User: What surface of the target, a pterin-binding domain-containing protein, does this nanobody cover?

Target: MVTKALFVRLEAKPGKEQEVEDFLMGGLPLVEQEPATIAWFGLKIAPSVYGIFDAFPDDAGRKAHLSGKVAEALMAKAPELFAHSPEIMNIDVLAAKLPS

Starting nanobody: QVQLVESGGGSVQAGGSLRLSCAASGRPVYAYEVAWFRQAPGKERENVAVIRAFSGNTYYAESVKGRFTISRDNAKNTVYLQMNSLKPEDTAVYYCAAKELSNYPSLRPEDYEYWGQGTQVTVSS

Co-folded model of the target and the binder:
């Protein structure tokens, strides 16, 4: 059951596309240690355009993620990897279907 | 919970500069929208500058544009307000405030959840 989500848009610097993909794949072990992050997706949207979509039971879970190790790693790597600062959207989840 | 402590206030002559610091503890400051507000005697608290969570995009009150700069140092978990070309009308108590990430910046004091104690800035003629 999720009621809150985030979407993060990430645009790779030219020539950094593989490093961004590696970064996103490397985020999985970090997020596995976050019990309140119910779903987490590293995304390739278009050439050089990537994203993260994740979902939480409530606002407390989302806040924990935003101050967690994935967010810390993102902020540390952003100047090296991304053409623009990451843009983050808060999302209220109106409907969801998750594995049971 | 994030806790905020301002420092760097003081007295300065018109045309001078001061740098205010807002040291955060408890949670990473980059996870919050952080703003400086000020309150002059007999006046309501007003927004001075905002720095957005994560992106670091900045916004300034018209009265301080070109003179004040808000910035964030994530390693020190601190937000700064560099105040240049100070004027007597800048005299006020300056407050650092934080709120949770939102999709739009907020300029209203009532939208901010966490507040520092304030630091006095006095600009003499």
């Amino acid at each position: 059951m999720v009621t809150k989500a985030l979407f993060v848009r990430l645009e790779a610097k030219p020539g950094k596309e593989q490093e961004v993909e590696d970064f996103l794949m490397g985020g999985l072990p970090l997020v596995e240690q976050e019990p309140a992050t119910i779903a987490w997706f590293g995304l390739k949207i278009a050439p050089s355009v990537y994203g993260i979509f994740d979902a939480f039971p409530d606002d407390a879970g989302r806040k924990a993620h935003l101050s967690g190790k994935v967010a810390e790693a993102l902020m540390a790597k952003a100047p090296e990897l991304f053409a623009h600062s990451p843009e983050i959207m808060n999302i209220d989840v109106l409907a969801a279907k998750l594995p049971s | 919970q994030v806790q905020l402590v301002e420092s760097g206030g003081g007295s300065v002559q018109a045309g001078g500069s001061l740098r205010l610091s807002c040291a955060a503890s408890g949670r990473p400051v980059y996870a919050y929208e952080v703003a400086w507000f000020r309150q002059a005697p007999g006046k309501e608290r007003e927004n001075v500058a905002v720095i957005r969570a994560f992106s670091g995009n900045t916004y300034y009150a018209e009265s301080v544009k070109g003179r004040f700069t808000i910035s964030r140092d994530n390693a020190k978990n601190t937000v700064y307000l560099q105040m240049n070309s100070l004027k007597p009308e800048d005299t006020a108590v300056y407050y650092c405030a934080a709120k949770e990430l939102s999709n739009y910046p907020s300029l209203r004091p009532e939208d901010y959840e966490y507040w520092g104690q304030g630091t006095q800035v006095t600009v003499s003629s």

Expert: It covers a helical stretch including K63, L66, S67, A71, E72 and M75, and a neighboring loop and strand bearing S85, P86, I88 and N90. Those are all target residues, while mutations are always in the binder. Numbering is sequential along each chain, with no antibody scheme. Every structure and binding outcome here is computed, not measured.

User: Take the starting nanobody as the reference, meaning the best design so far. Can Y to Q at position 30 be regarded as beneficial for binding?

Expert: No, it is predicted to be highly detrimental. Y30, in CDR1, rests against the target's M75, and with glutamine no reliable bound arrangement emerges. A flexible polar side chain is probably a poor substitute for a broad ring against methionine.

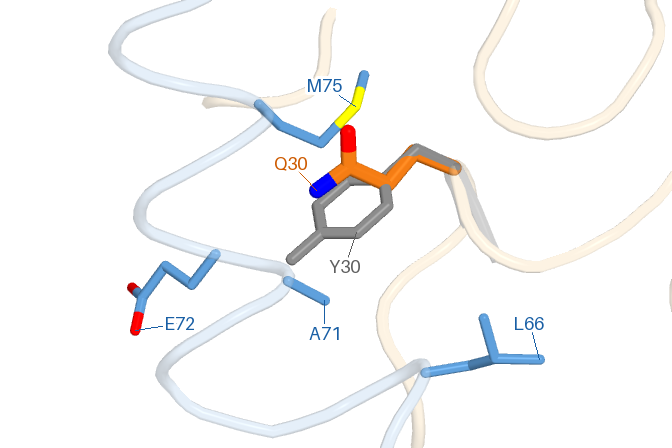
Y to Q at position 30, overlaid on the reference pose near target L66, A71, E72 and M75, with the old side chain gray, the new one orange and target residues blue. The close-ups each come from a single predicted structure, whose polar contacts are dashed; some don't hold up in repeat predictions, and the text doesn't count them.

User: Does the variant with G to E at position 56 outperform the reference?

Expert: Yes, it is predicted to bind better and becomes the reference. This CDR2 glycine has no stable contact, whereas E56 takes over from the binder's S55 in forming a backbone hydrogen bond with target S85. The binder's F54 also gains contact with target A71. Replacing a flexible glycine may steady the loop, though the contacts show no specific role for the charge.

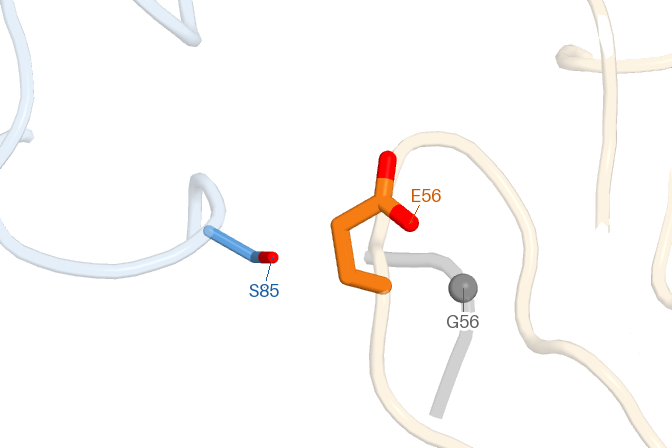
G to E at position 56, beside target S85.

User: Are R to D at position 27 and L to E at position 101 bad news for binding?

Expert: Yes, very bad news in the prediction. Position 27 loses its hydrogen bond to target S67. L101, in CDR3, lies against target I88 and N90 and makes a backbone hydrogen bond with N90, while glutamate only grazes N90. A charge beside the nonpolar I88 is plausibly costly, but either mutation could be responsible.

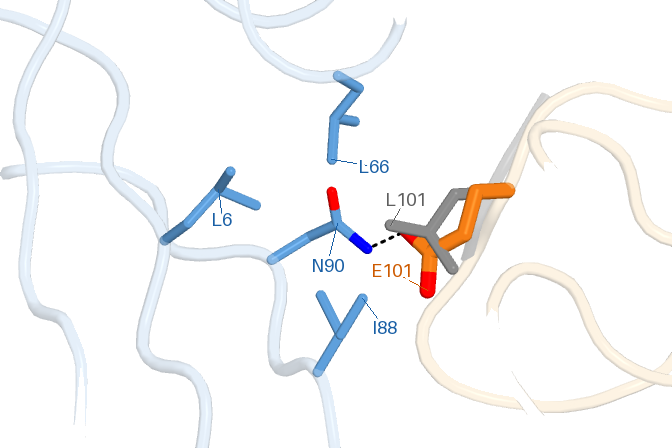
L to E at position 101, with target L6, L66, I88 and N90.

User: Can Y to L at position 32, S to Y at 55 and E to P at 56 be considered beneficial?

Expert: No, the modelled effect is strongly detrimental. Y55 spreads over target S85, P86 and I88, where serine only brushes S85, but P56 loses the backbone hydrogen bond to S85. Proline has no backbone NH and restricts loop shape, which may outweigh the added packing. Position 32 has no consistent contact either way.

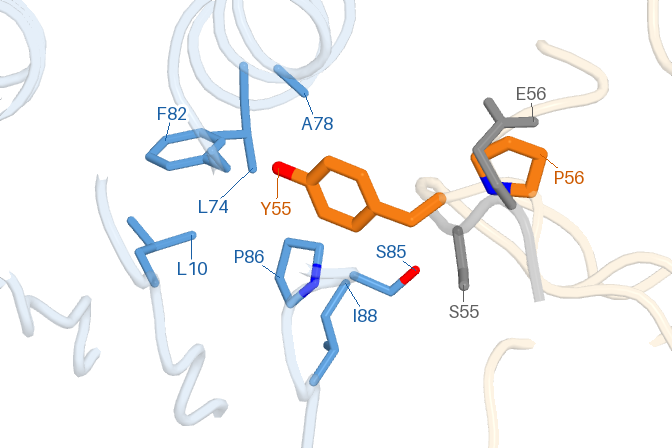
S to Y at position 55 and E to P at 56, near target S85, P86 and I88.

User: Does combining R to Y at position 27, F to I at 54 and P to L at 105 outperform the reference?

Expert: Yes, it is predicted to do so, and all three mutations carry forward. Y27 trades arginine's hydrogen bond to target S67 for one to the backbone of K63, and lies against both residues. I54 keeps target M75 and I88 but gives up L66 and A71. Meanwhile, the binder's Y30 gains contact with A71 and a hydrogen bond to the L66 backbone, so the smaller residue at 54 may make room for it. Position 105 stays out of steady contact, and the credit cannot be divided.

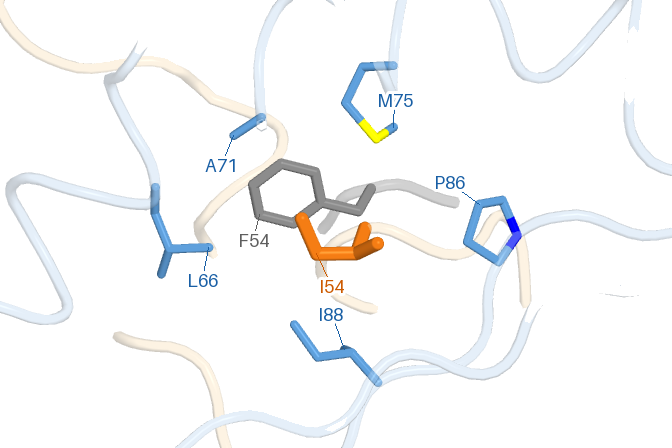
F to I at position 54, among target L66, A71, M75, P86 and I88.

User: Is Y to I at position 30 bad news for binding?

Expert: Yes, the predicted loss is large. Y30 now hydrogen bonds to the backbone of target L66 and E72 while resting on A71 and M75. With isoleucine, the binder has no dependable placement. Since glutamine also fares badly, this site seems to need tyrosine's size and shape, beyond simple polarity or hydrophobicity.

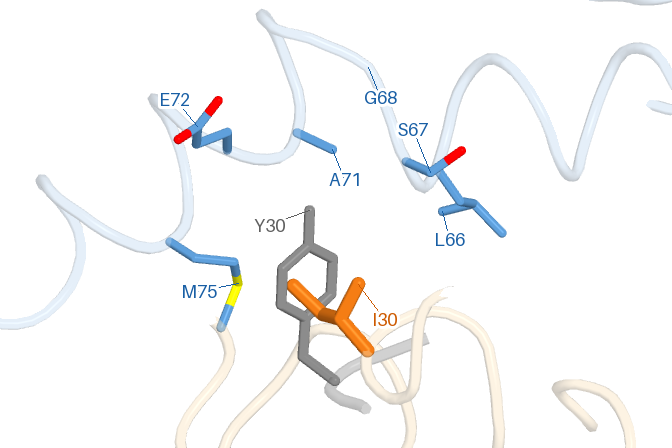
Y to I at position 30, near target L66, A71, E72 and M75.

User: Can Y to N at position 27, P to F at 28 and I to V at 54 be regarded as beneficial?

Expert: No, they are computed to be very detrimental. N27 hydrogen bonds to target S67 but lets go of K63. F28 adds target E72 to proline's contact with S67, while the shorter V54 keeps I88 and loses M75. The binder's Y30 also loses its hold on L66 and A71, suggesting that the fit along the helices loosens.

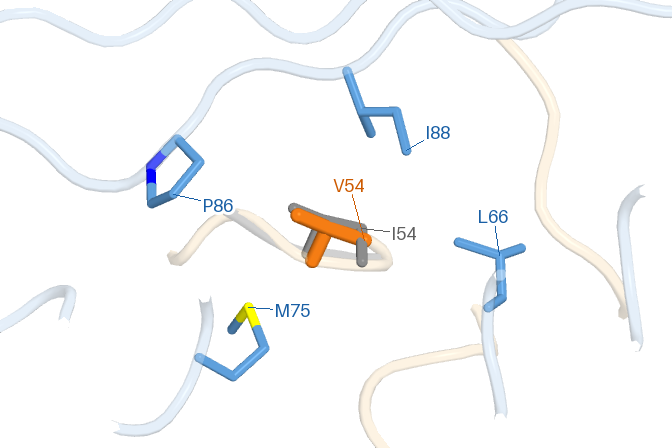
I to V at position 54, with target L66, M75, P86 and I88.

User: Does the variant with Y to R at position 27, I to L at 54 and S to T at 55 beat the reference?

Expert: No, it underperforms badly in the prediction. R27 puts a positive charge near the target's positive K63 and lacks tyrosine's hydrogen bond to that backbone. L54 adds target L66, and T55 sits more fully on S85, P86 and I88, yet Y30 again loses L66 and A71. Repulsion and a displaced Y30 are both plausible costs.

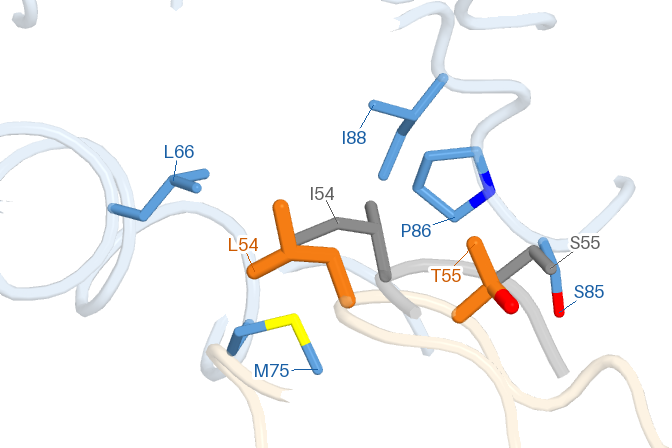
I to L at position 54 and S to T at 55, near target L66, M75, S85, P86 and I88.

User: Are Y to L at position 32 and E to W at position 100 bad news for binding?

Expert: No, they are predicted to be good news, and this variant becomes the reference. E100 forms a salt bridge with target K63, which W100 gives up while staying against that lysine. A broad ring can cover lysine's hydrocarbon stem, perhaps offering more than an exposed ion pair. Position 32 still has no stable contact, but it could act through loop shape, so tryptophan cannot take sole credit.

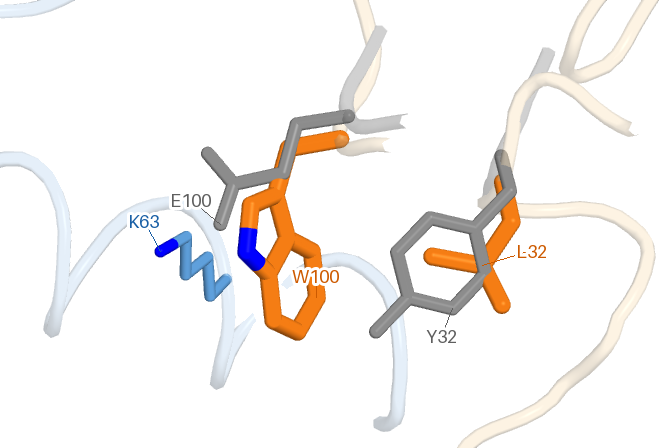
E to W at position 100 and Y to L at 32, with target K63.

User: Can Y to S at position 30 with E to D at 56 be counted as beneficial?

Expert: No, the pair is predicted to be severely detrimental, leaving the binding arrangement uncertain. Serine retains a hydroxyl but is probably too short to reach the target's L66 and E72 backbone or cover M75. E56 only skims target S85 in the reference, making position 30 the likelier cause.

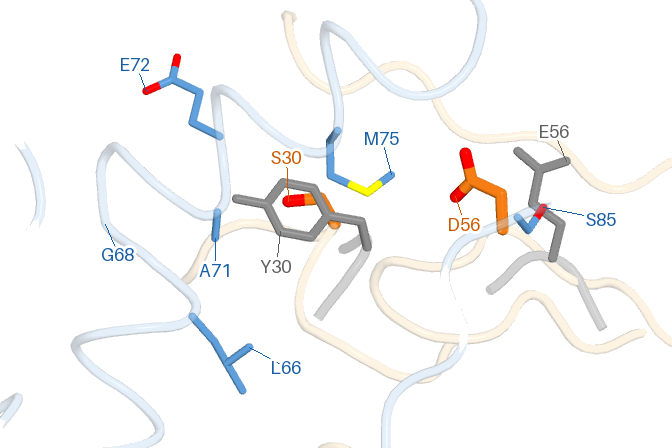
Y to S at position 30 and E to D at 56, near target L66, A71, E72, M75 and S85.

User: Do P to S at position 28, I to V at 54 and E to H at 56 outperform the reference?

Expert: No, modelled binding is far poorer, with no trustworthy pose. In the reference, P28 meets target S67, and I54 lies across M75, P86 and I88. Serine may loosen CDR1 and valine may underfill that nonpolar patch, while the effect of histidine near target S85 is unclear.

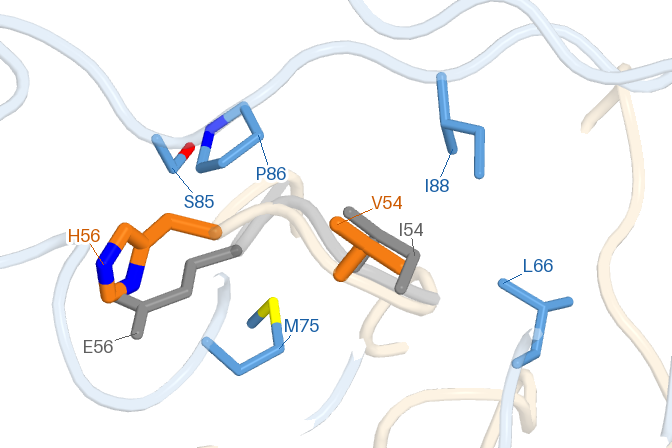
I to V at position 54 and E to H at 56, overlaid on the reference pose near target M75, S85, P86 and I88.

User: Are Y to H at position 30 and A to Q at 31 bad news for binding?

Expert: Yes, the predicted setback is large, and no convincing complex forms. Histidine is aromatic, but shorter and more polar than tyrosine, so it may not span the same target backbone sites. Glutamine could also crowd the spot where A31 lightly touches target L66.

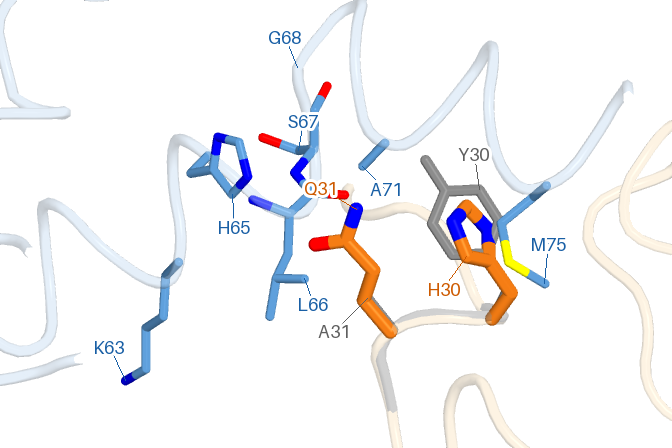
Y to H at position 30 and A to Q at 31, overlaid on the reference pose near target L66, A71 and M75.

User: Can Y to I at position 27 and S to G at 102 be regarded as beneficial?

Expert: No, they are detrimental to predicted binding, though less drastically. I27 loses target K63 and only brushes S67, and Y30 loses its hydrogen bond to L66, although W100 gains contact there. Position 102 grazes target N90 as either residue. The contacts point toward the missing ring and hydroxyl at 27, but glycine's flexibility could contribute.

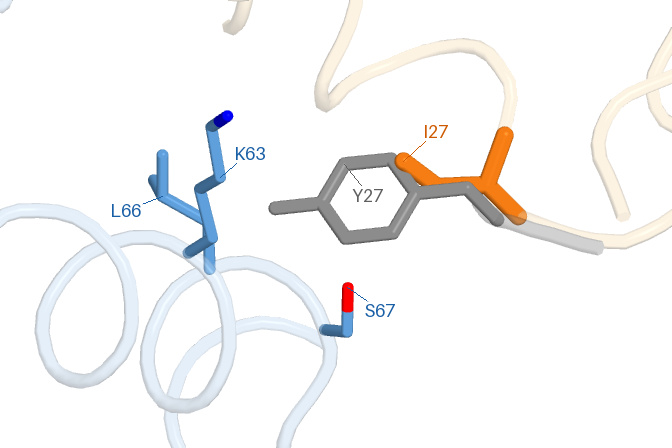
Y to I at position 27, beside target K63, L66 and S67.

User: Does the variant with P to R at position 28 and I to R at 54 outperform the reference?

Expert: No, it is expected to bind far worse, and its placement is unresolved. Arginine at 54 would bring a long, charged side chain to the target's nonpolar M75, P86 and I88. The other mutation removes the rigid proline beside target S67. Either could disrupt the fit.

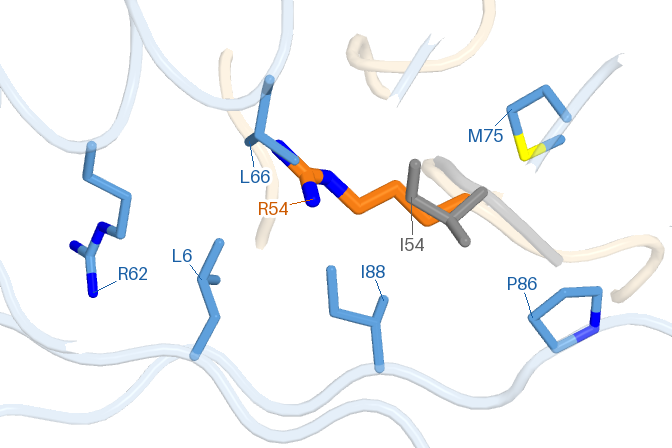
I to R at position 54, overlaid on the reference pose near target L66, M75, P86 and I88.

User: Are Y to D at position 27, I to Y at 54 and W to F at 100 bad news for binding?

Expert: Yes, computed binding falls sharply. D27 loses target K63 and hardly meets S67, while F100 stays against K63 as tryptophan does. Y54 gives up target P86, but touches L66 and hydrogen bonds to its backbone. Y30 loses that same bond, along with its bond to E72 and contact with A71. The two tyrosines may compete for one site.

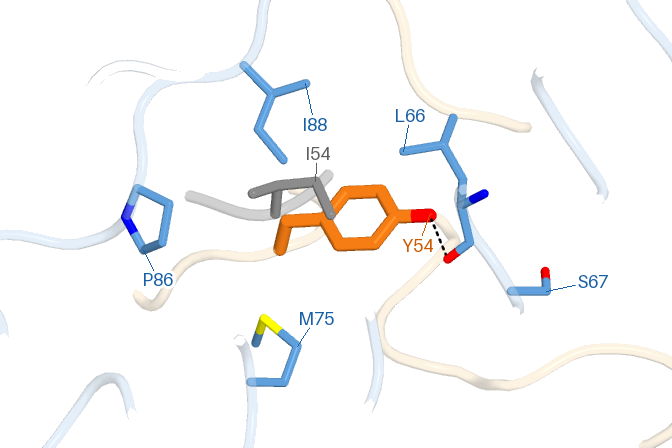
I to Y at position 54, among target L66, S67, M75, P86 and I88.

User: Can P to T at position 28 be regarded as beneficial?

Expert: No, it is predicted to be highly detrimental by itself. Threonine still touches target S67, and the binder's N74 gains contact with target M75. However, Y30 loses A71 and its hydrogen bonds to the L66 and E72 backbone. This suggests that proline matters mainly by shaping CDR1 to position Y30.

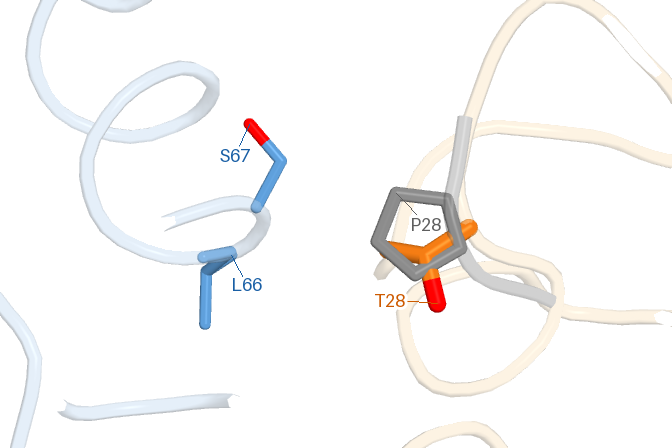
P to T at position 28, beside target L66 and S67.

User: Do E to T at position 56, L to K at 101 and N to H at 103 outperform the reference?

Expert: No, they fall far behind in the prediction, with no reliable docking. In the reference, L101 rests on target I88, and both L101 and N103 hydrogen bond with target N90 through backbone groups. Lysine brings charge to a leucine site, and histidine may not reproduce asparagine's geometry. The marginal contact of position 56 with target S85 explains little.

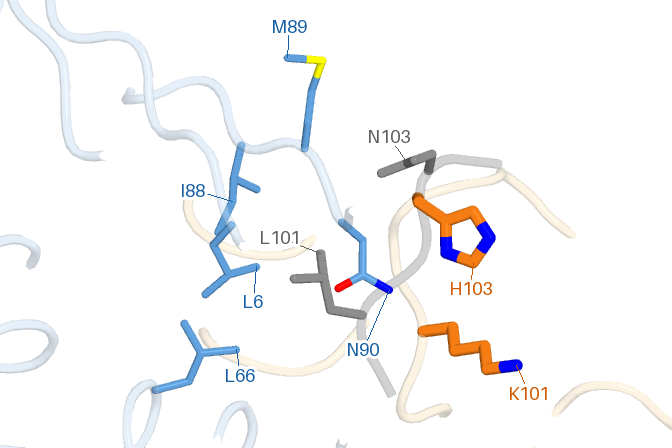
N to H at position 103 and L to K at 101, overlaid on the reference pose near target I88, M89 and N90.

User: Are Y to I at position 27, L to A at 101 and N to G at 103 bad news for binding?

Expert: Yes, predicted binding is much worse, without a well-defined pose. Alanine and glycine remove most of the side-chain material facing target I88 and N90, while isoleucine lacks the hydroxyl suited to the K63 backbone. The binder probably loses support on both the strand and the helices.

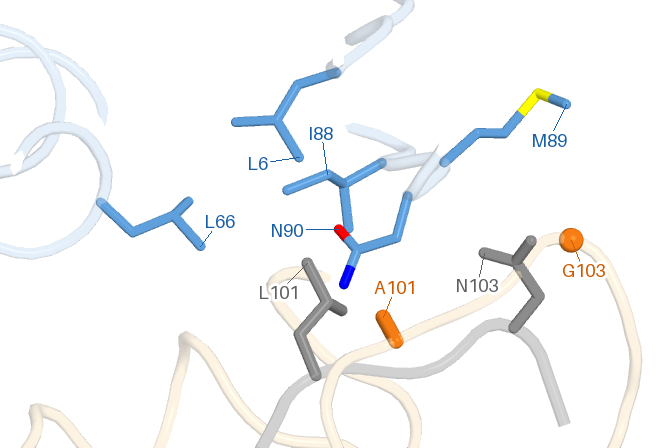
L to A at position 101 and N to G at 103, near target L66, I88 and N90.

User: Which design is best overall?

Expert: It is the current reference, with Y27, L32, I54, E56, W100 and L105 as its differences from the start. It is predicted to bind far better than the starting nanobody, with a confidently modelled interface.

Final nanobody: QVQLVESGGGSVQAGGSLRLSCAASGYPVYALEVAWFRQAPGKERENVAVIRAISENTYYAESVKGRFTISRDNAKNTVYLQMNSLKPEDTAVYYCAAKWLSNYLSLRPEDYEYWGQGTQVTVSS

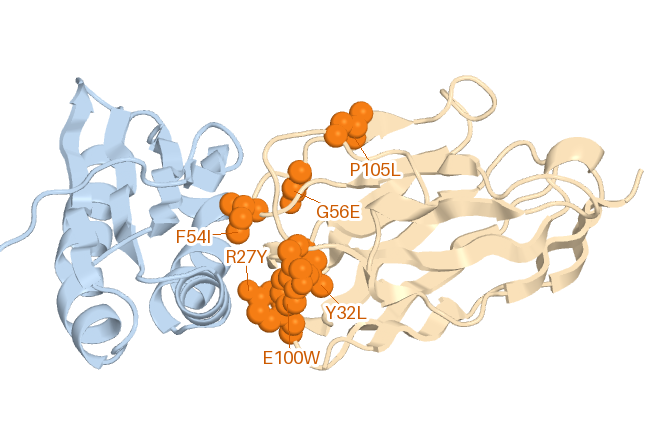
The final complex, with the target pale blue, the binder pale orange and side chains that differ from the start as orange spheres.

User: What does this target want from a binder?

Expert: The predictions favor tyrosine at binder position 30, covering target A71 and M75 and hydrogen bonding to the L66 and E72 backbone, with proline at 28 apparently holding it in place. Single mutations support both choices, as they do glutamate over glycine at 56.

Combined mutations give less certain support to tyrosine at 27 and tryptophan at 100 against target K63, and isoleucine at 54 across M75, P86 and I88. Along the target's strand, they favor keeping leucine at 101 on I88 and N90, and asparagine at 103 bonded to the N90 backbone.

The predictions argue against replacing P28 or Y30, placing charge at 54 or 101, shrinking the residues that face the strand, and adding contacts at the expense of Y30's fit.